# Substitutions in a minibinder against a Tox-MPTase4 domain

The target is a bacterial Tox-MPTase4 domain-containing protein.

Target sequence: MRSAVHKSIEFRDKLRAQKKGDGAFESGLGKFEGDPARDYYGSGKDSHPAEWQAIIDDLKANGVEIKYREGNLAYSPEKGRPGQMILDPDASYSALKHEYQHYLDDKANGHPGFSEYLKNQDFQAEMEINAYNKEIELANELELLKKMN

Starting binder: QGFFPFANSLEKKLRFVRKIKRLLEDNGVDASGIDVTLDSMDELMDLVERSPKVDVTQVMEVYARV

Predicted structure:
């Protein structure tokens, strides 16, 4: 099923339209509907065990606190230091890559703090677009591998 | 997915800040001296992160309902 990548494309395109100034996108973590890539590709530990572990190792090496919470997945920024990764241990690899991209962007931004992201809608939108692009890249790569086999 | 909340209006952003202040106070963490402003959010989040009485997942739940 290609529904997981369609959701990522849809949300990315809505965010791009919103950055052009329409301001209509409604917020809410619950509005992004869980982890559809889980239904298609399974748990990331099963589908991509080495890649999953490499992300975990990188987060730990860089001082990101990992808190395991079934049914929850997010990167929470902190001012002046690496944030927290709230990690559903059964999340898809696609969902983990999404939140890992938030960490990479936050690190590249110099850990400016939650208030800076909250104040700057374009900043938030660009970070979410980056994360959805990583999910789209993964989905396209997996579809190509499927066709080659 | 993603925690990075995307609130598109100042009213919704301030409502979120006010609700986090309320969350802290409802759980016995003193936030009475912190004004409801966007800049205050870093101080409120520092209290969330340092207090054993609240957790970031509760912040996520508040955000989802804003």
């Amino acid at each position: 099923m290609r529904s997981a990548v369609h959701k990522s494309i849809e949300f990315r395109d809505k965010l791009r339209a919103q950055k052009k100034g329409d301001g209509a996108f409604e917020s809410g973590l619950g509005k992004f509907e869980g982890d559809p890539a889980r239904d298609y590709y399974g748990s990331g530990k099963d589908s991509h065990p080495a890649e999953w572990q490499a992300i975990i190792d990188d987060l730990k090496a860089n001082g990101v606190e990992i808190k395991y919470r079934e049914g929850n997945l997010a990167y929470s920024p902190e001012k002046g230091r690496p944030g927290q990764m709230i990690l559903d241990p059964d999340a898809s690899y696609s969902a983990l890559k999404h939140e890992y991209q938030h960490y990479l962007d936050d690190k590249a931004n110099g850990h400016p703090g939650f208030s800076e992201y909250l104040k700057n809608q374009d900043f938030q939108a660009e970070m979410e677009i980056n994360a959805y692009n990583k999910e789209i890249e993964l989905a396209n790569e997996l579809e190509l591998l499927k066709k080659m086999n | 997915q993603g925690f990075f909340p995307f609130a598109n209006s100042l009213e919704k952003k301030l409502r979120f800040v006010r609700k986090i202040k309320r969350l802290l106070e409802d759980n016995g963490v003193d936030a009475s001296g912190i004004d409801v402003t966007l800049d205050s959010m870093d101080e409120l989040m520092d209290l969330v992160e340092r207090s054993p009485k609240v957790d970031v997942t509760q912040v996520m739940e508040v955000y989802a309902r804003v």

All structures here are computed, so every effect on binding is a prediction, not a measurement.

## Step 1: D42M and M45Y

Q: What do D42M and M45Y, in the binder's second helix, do to the starting design?

A: The variant scores far below it. Binder D42 hydrogen-bonds to the backbone of target F114 and S115 and to the S115 side chain, while M45 rests against target F114. Methionine cannot replace that carboxylate, and tyrosine may crowd F114. No reliable complex emerges, so the starting design remains the template, the best design so far, on which each step builds.

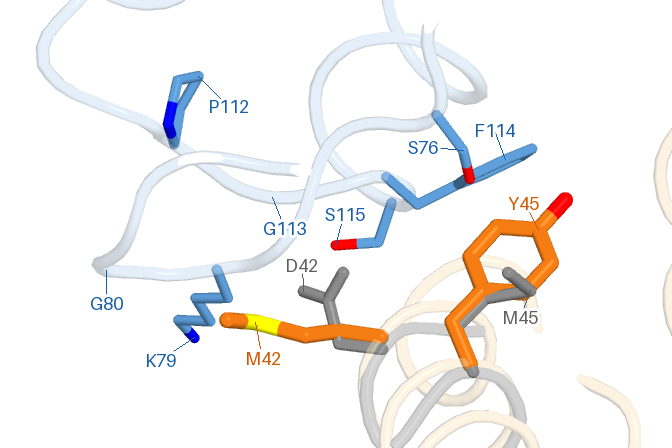
D42M and M45Y overlaid on the earlier pose near target G113, F114 and S115, with old side chains gray, new ones orange and target residues blue. These views use one predicted model apiece and draw its polar contacts as dashes; the text counts only contacts that most of the models share.

## Step 2: F4S and D42Q

Q: How does F4S, in the binder's N-terminal loop, fare alongside D42Q?

A: Predicted affinity decreases sharply, and the template stands. The binder cannot be docked with confidence. Serine removes the ring that lies against target H102, while glutamine makes binder position 42 longer and uncharged. Either could be responsible.

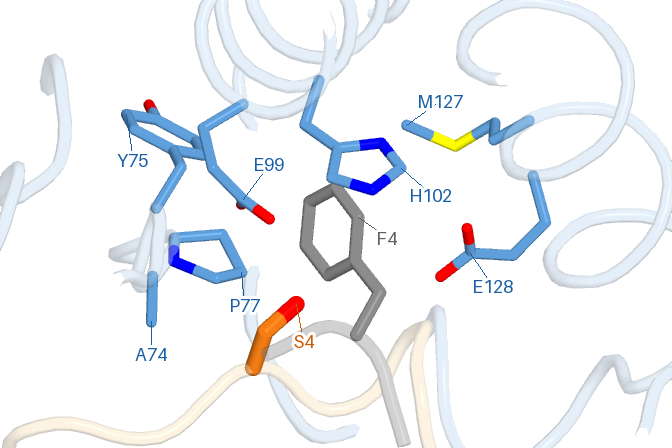
F4S near target P77, H102 and M127.

## Step 3: N8S and K13M

Q: What follows from N8S in the same loop and K13M in the first helix?

A: The modelled interface deteriorates badly, so neither is kept. Binder S8 preserves the hydrogen bond to the backbone of target F25. M13 still touches target L118 but loses lysine's hydrogen bond to its backbone. That loss may outweigh a new bond from binder A7 to target Q121.

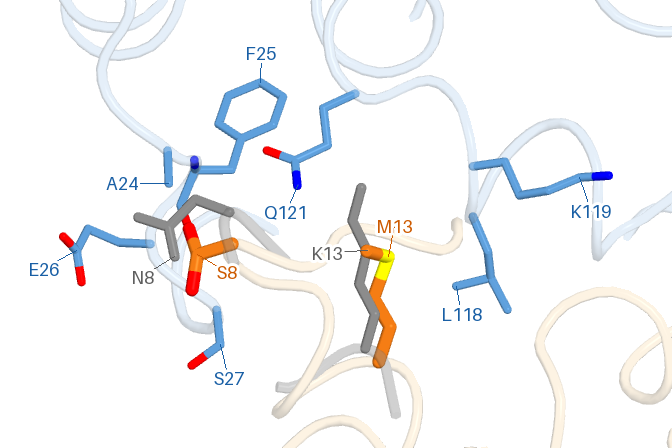
N8S and K13M with target F25, L118 and Q121.

## Step 4: F6I and K12N

Q: Does it matter if the loop takes F6I and the first helix K12N?

A: Predicted affinity is essentially unchanged, and the template stays. Binder F6 contacts target L15, F25 and Q124, whereas I6 meets target L118 instead, perhaps trading one greasy contact for another. Neither residue at binder position 12 engages the target consistently.

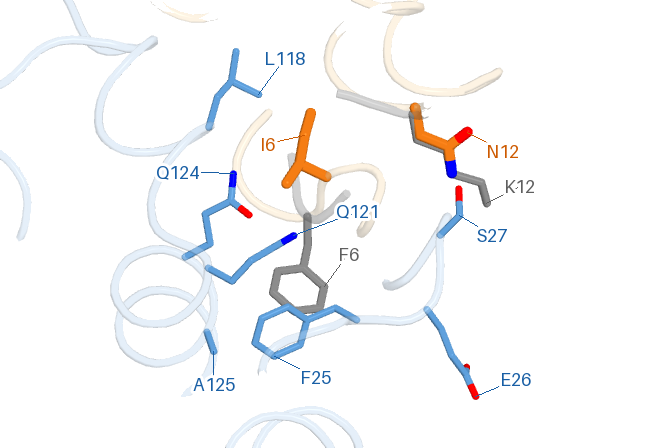
F6I and K12N with target F25, L118 and Q124.

## Step 5: D55A and M60F

Q: What about D55A, just before the binder's third helix, and M60F within it?

A: This pair scores below the template and is dropped. Alanine gives up binder D55's salt bridges with target K67 and R69. F60 touches target A74 as methionine did, but binder V56 loses target I86. New contacts with target Y75 and S115 apparently fail to compensate.

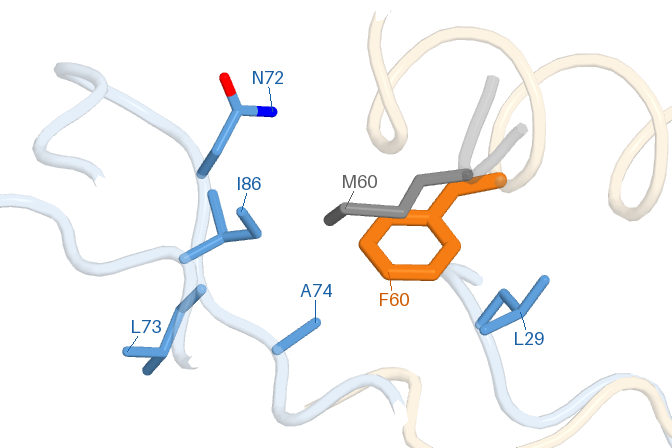
M60F near target N72, L73 and A74.

## Step 6: K12N and V66I

Q: What happens when K12N is paired with V66I at the binder's C-terminus?

A: Predicted affinity increases, and the variant becomes the template. Binder N12 makes no lasting contact, and I66 only grazes target S27 and K31, where valine grazed S27. Elsewhere, the backbones of binder L38, D39 and M41 gain hydrogen bonds to target S115. The second helix may sit better, though the substituted residues' own contacts do not explain why.

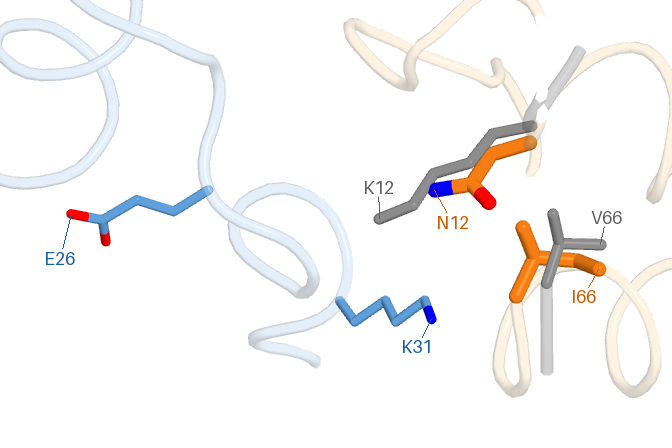
V66I and K12N with target E26 and K31.

## Step 7: K13L and S40A

Q: How do K13L in the first helix and S40A in the second affect the design?

A: They are predicted to diminish binding greatly, and both are discarded. No dependable pose is found. Binder S40 only brushes target S115, so suspicion falls on position 13: leucine, like methionine, lacks the amine that bonds to the backbone of target L118.

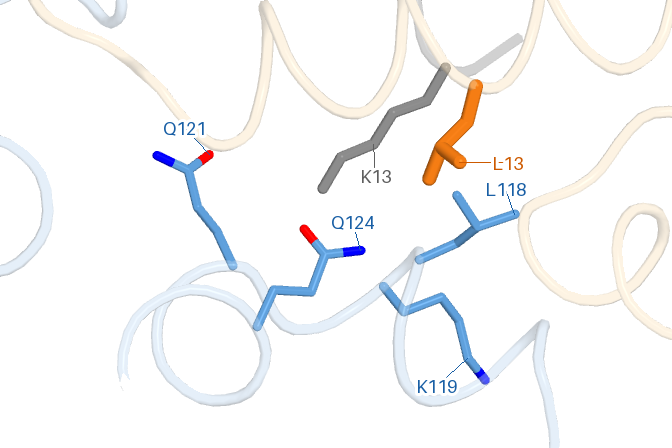
K13L overlaid on the earlier pose near target L118 and K119.

## Step 8: Y63H and A64R

Q: Where do Y63H and A64R, late in the third helix, leave the design?

A: The modelled interface improves, and both enter the template. The old residues hardly reach target K31. Binder H63 now lies against it and adds a backbone hydrogen bond, while R64 extends to target E33, an acidic partner suited to arginine. Binder M60 also gains target I86, although E49 loses its bond to target Q84.

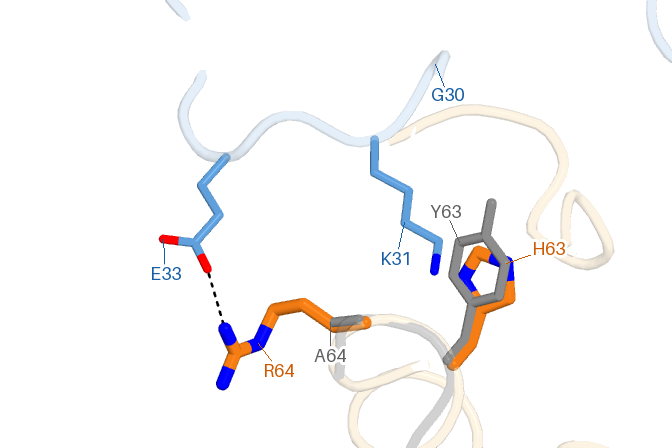
Y63H and A64R with target G30, K31 and E33.

## Step 9: F4Y and I66K

Q: What comes of F4Y and I66K, near opposite ends of the binder?

A: The variant scores far below the template, which is retained. Binder F4 contacts target S76 and F114 in this template, while Y4 meets target P77 instead, suggesting that the site accommodates a hydroxyl poorly. K66 loses isoleucine's faint contact with target K31, possibly through charge repulsion, and binder H63 lets go of K31 too.

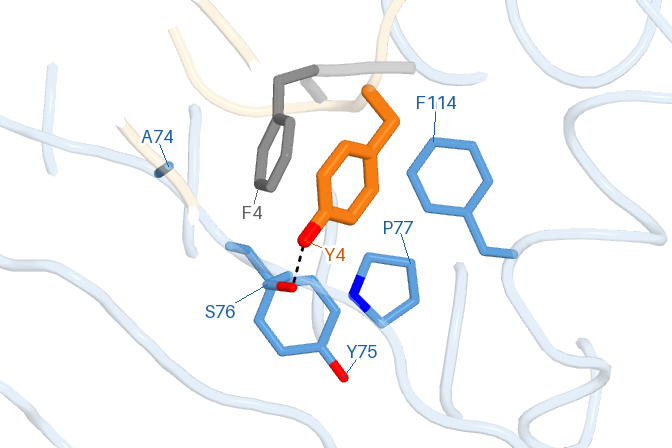
F4Y near target S76, P77 and F114.

## Step 10: P5N and E49H

Q: What is the effect of P5N in the loop and E49H in the second helix?

A: Together they are predicted to boost binding, giving a new template. Binder E49 forms a salt bridge with target R81 but lies near acidic target E65 and E78. Histidine probably relieves that repulsion, and it nestles against target S76, E78 and Q84, hydrogen-bonding to S76 and Q84.

Binder N5 trades proline's contacts with target F114, L118 and Q124 for target L29. Around it, binder Q1, F4 and F6 gain target E99, E128 and F114, respectively, while H63 loses target K31. The credit cannot be divided between the substitutions.

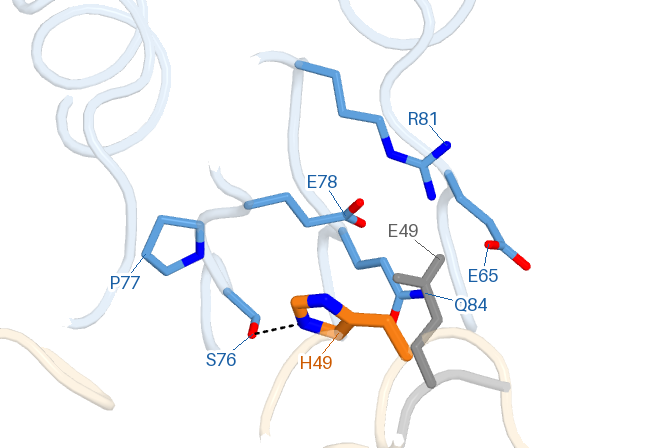
E49H among target S76, E78, R81 and Q84.

## Step 11: N5L and H49W

Q: What if the same positions take N5L and H49W?

A: Predicted affinity decreases, so the template holds. Binder W49 keeps the hydrogen bond to target S76 and reaches target K67 and I86, but loses the backbone bond to target Q84. L5 moves from target L29 to L118 and Q124, while binder F4 loses target P77 and E128. The larger side chains may displace useful contacts.

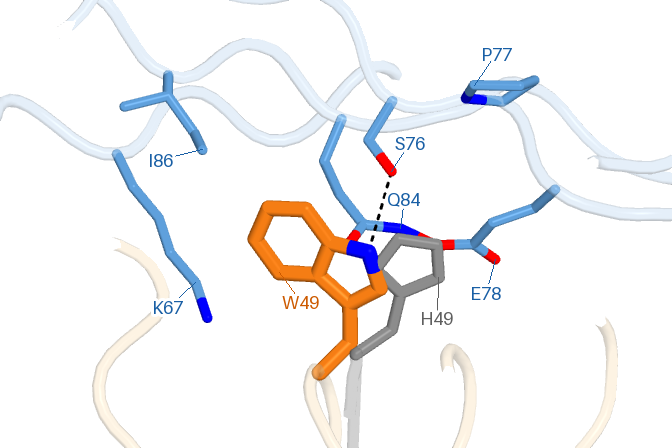
H49W with target K67, S76, Q84 and I86.

## Step 12: F4L and H49Y

Q: How does the binder respond to F4L with H49Y?

A: The modelled interface deteriorates severely, and neither is adopted. No trustworthy pose remains. Binder F4 sits among target Y75, P77, H102, Y117, M127 and E128, a pocket that leucine may fill poorly. Tyrosine at binder position 49 may also be too long to reproduce histidine's hydrogen bonds.

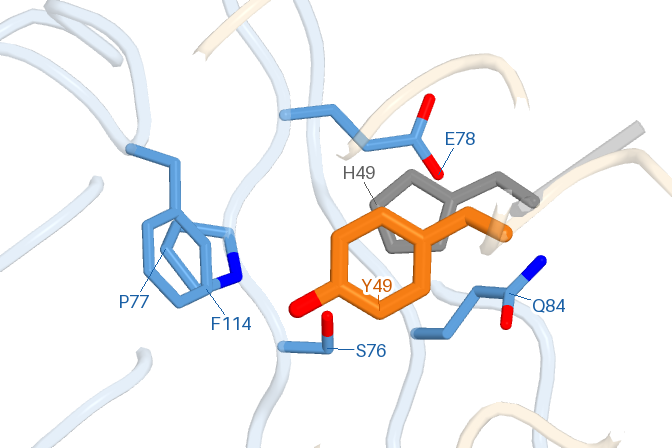
H49Y overlaid on the earlier pose near target S76, E78 and Q84.

## Step 13: N5F and H49R

Q: And how do N5F and H49R compare with the template?

A: They score below it and are set aside. Binder F5 spreads across a broad patch including target L15, F25 and L29, but binder Q1, F3 and F4 each lose a contact. R49 forms a salt bridge with target E78, yet approaches positive target R81 and forfeits histidine's hydrogen bonds. Between two opposite charges, a mostly neutral residue seems better suited.

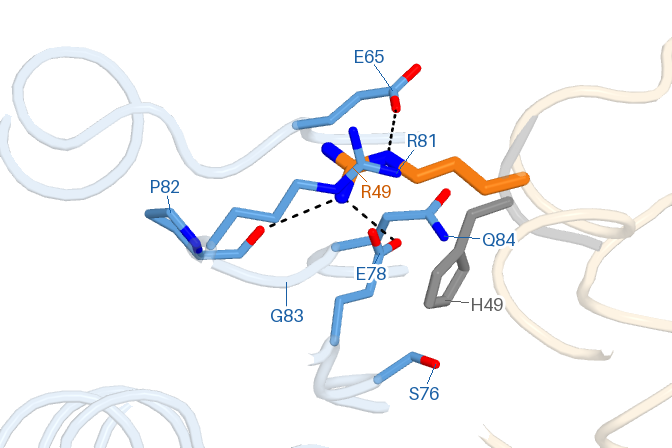
H49R with target E78, R81 and Q84.

## Step 14: M45I and V56I

Q: What do M45I in the second helix and V56I in the third bring?

A: They are predicted to diminish binding, leaving the template in place. Both keep their partners: target F114 for binder position 45, and target S76 and I86 for position 56. Farther away, bonds to target E99 and E33 disappear and others form. The altered shapes may shift the binder, but local contacts offer no clear explanation.

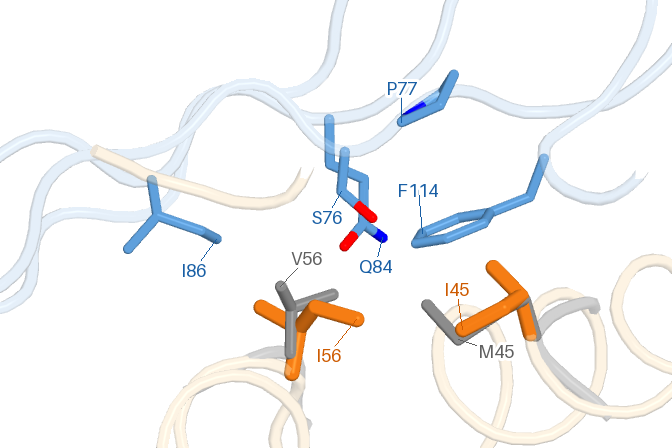
V56I and M45I with target S76, I86 and F114.

## Step 15: D42F and I66Q

Q: What results from D42F in the second helix and I66Q at the C-terminus?

A: Predicted affinity decreases steeply, and the template is unchanged. The complex cannot be modelled reliably. Binder I66 has no persistent contact here, making D42F the likelier cause: a phenyl ring cannot replace aspartate's hydrogen bonds to target F114 and S115.

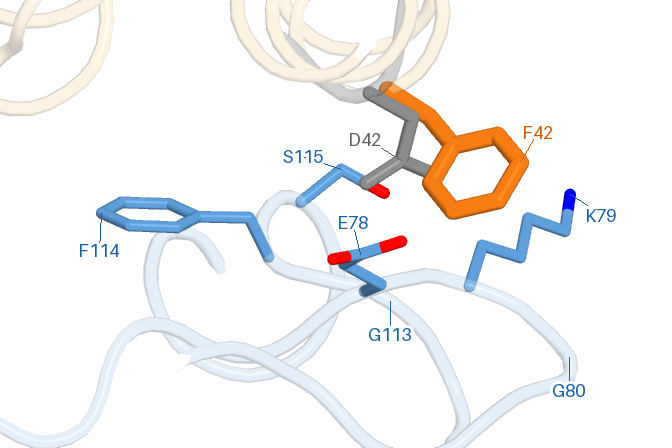
D42F overlaid on the earlier pose near target G113, F114 and S115.

## Step 16: M45L and M60Y

Q: What happens when two helical methionines change, through M45L and M60Y?

A: The variant scores far below the template and is not carried forward. Its placement is uncertain. Binder M45 leans on target F114, and M60 lies along target N72, L73 and A74. Flexible, unbranched methionine may fit these surfaces better than branched or aromatic side chains.

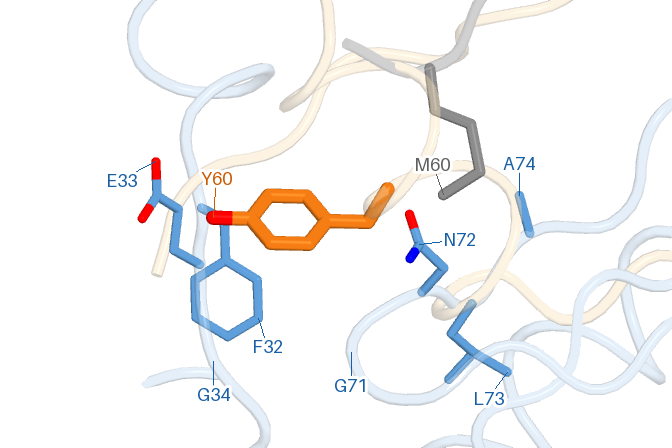
M60Y overlaid on the earlier pose near target N72, L73 and A74.

## Step 17: L38V and V56E

Q: How do L38V in the second helix and V56E in the third turn out?

A: The modelled interface deteriorates greatly, so the template stays. Binder V38 still touches target L118 and K119. E56 gains a salt bridge with target K67, but loses target S76 and puts a charge against hydrophobic target I86, which is probably costly. Binder H49 and R64 also lose their bonds to target Q84 and E33.

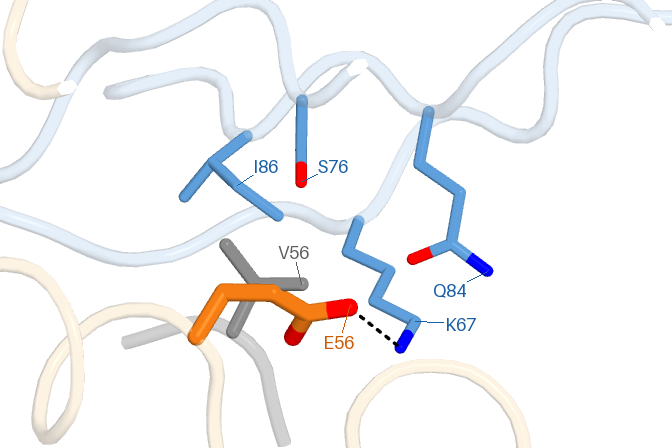
V56E with target K67, S76 and I86.

## What this target wants

The best design carries P5N, K12N, E49H, Y63H, A64R and V66I. It scores far above the starting design, with a confidently modelled interface.

Final binder: QGFFNFANSLENKLRFVRKIKRLLEDNGVDASGIDVTLDSMDELMDLVHRSPKVDVTQVMEVHRRI

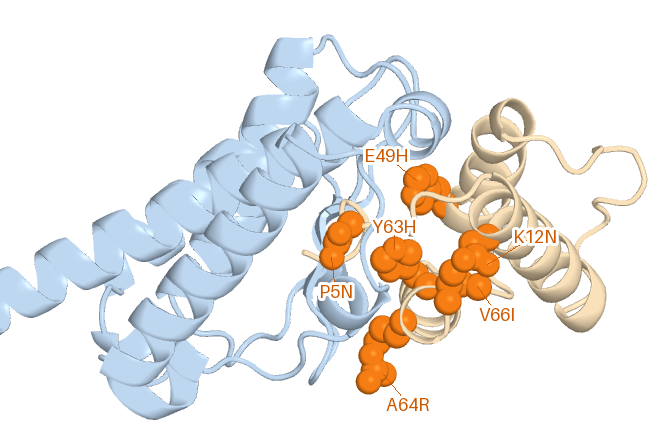
The final complex, with the target pale blue, the binder pale orange and side chains that differ from the start as orange spheres.

Substitutions come in pairs, so preferences at single positions are inferences. The predictions favor a hydrophobic cluster of binder F3, F6, F16, M41 and M45 around target F114, with binder F4 in the pocket by target P77 and H102. Binder L38 covers target L118, while compact V56 and flexible M60 meet the target's strands at I86 and A74.

They also favor precise polar partners: binder D42 for the backbone of target F114 and S115, K13 for the backbone of target L118, and H49 for target S76 and Q84. Salt bridges join binder D39, D55 and R64 to target K119, R69 and E33, respectively.

The models argue against replacing binder F4, K13 or D42, exchanging M45 or M60 for branched or aromatic residues, placing a charged or bulkier side chain at position 49, and putting a charge at position 56.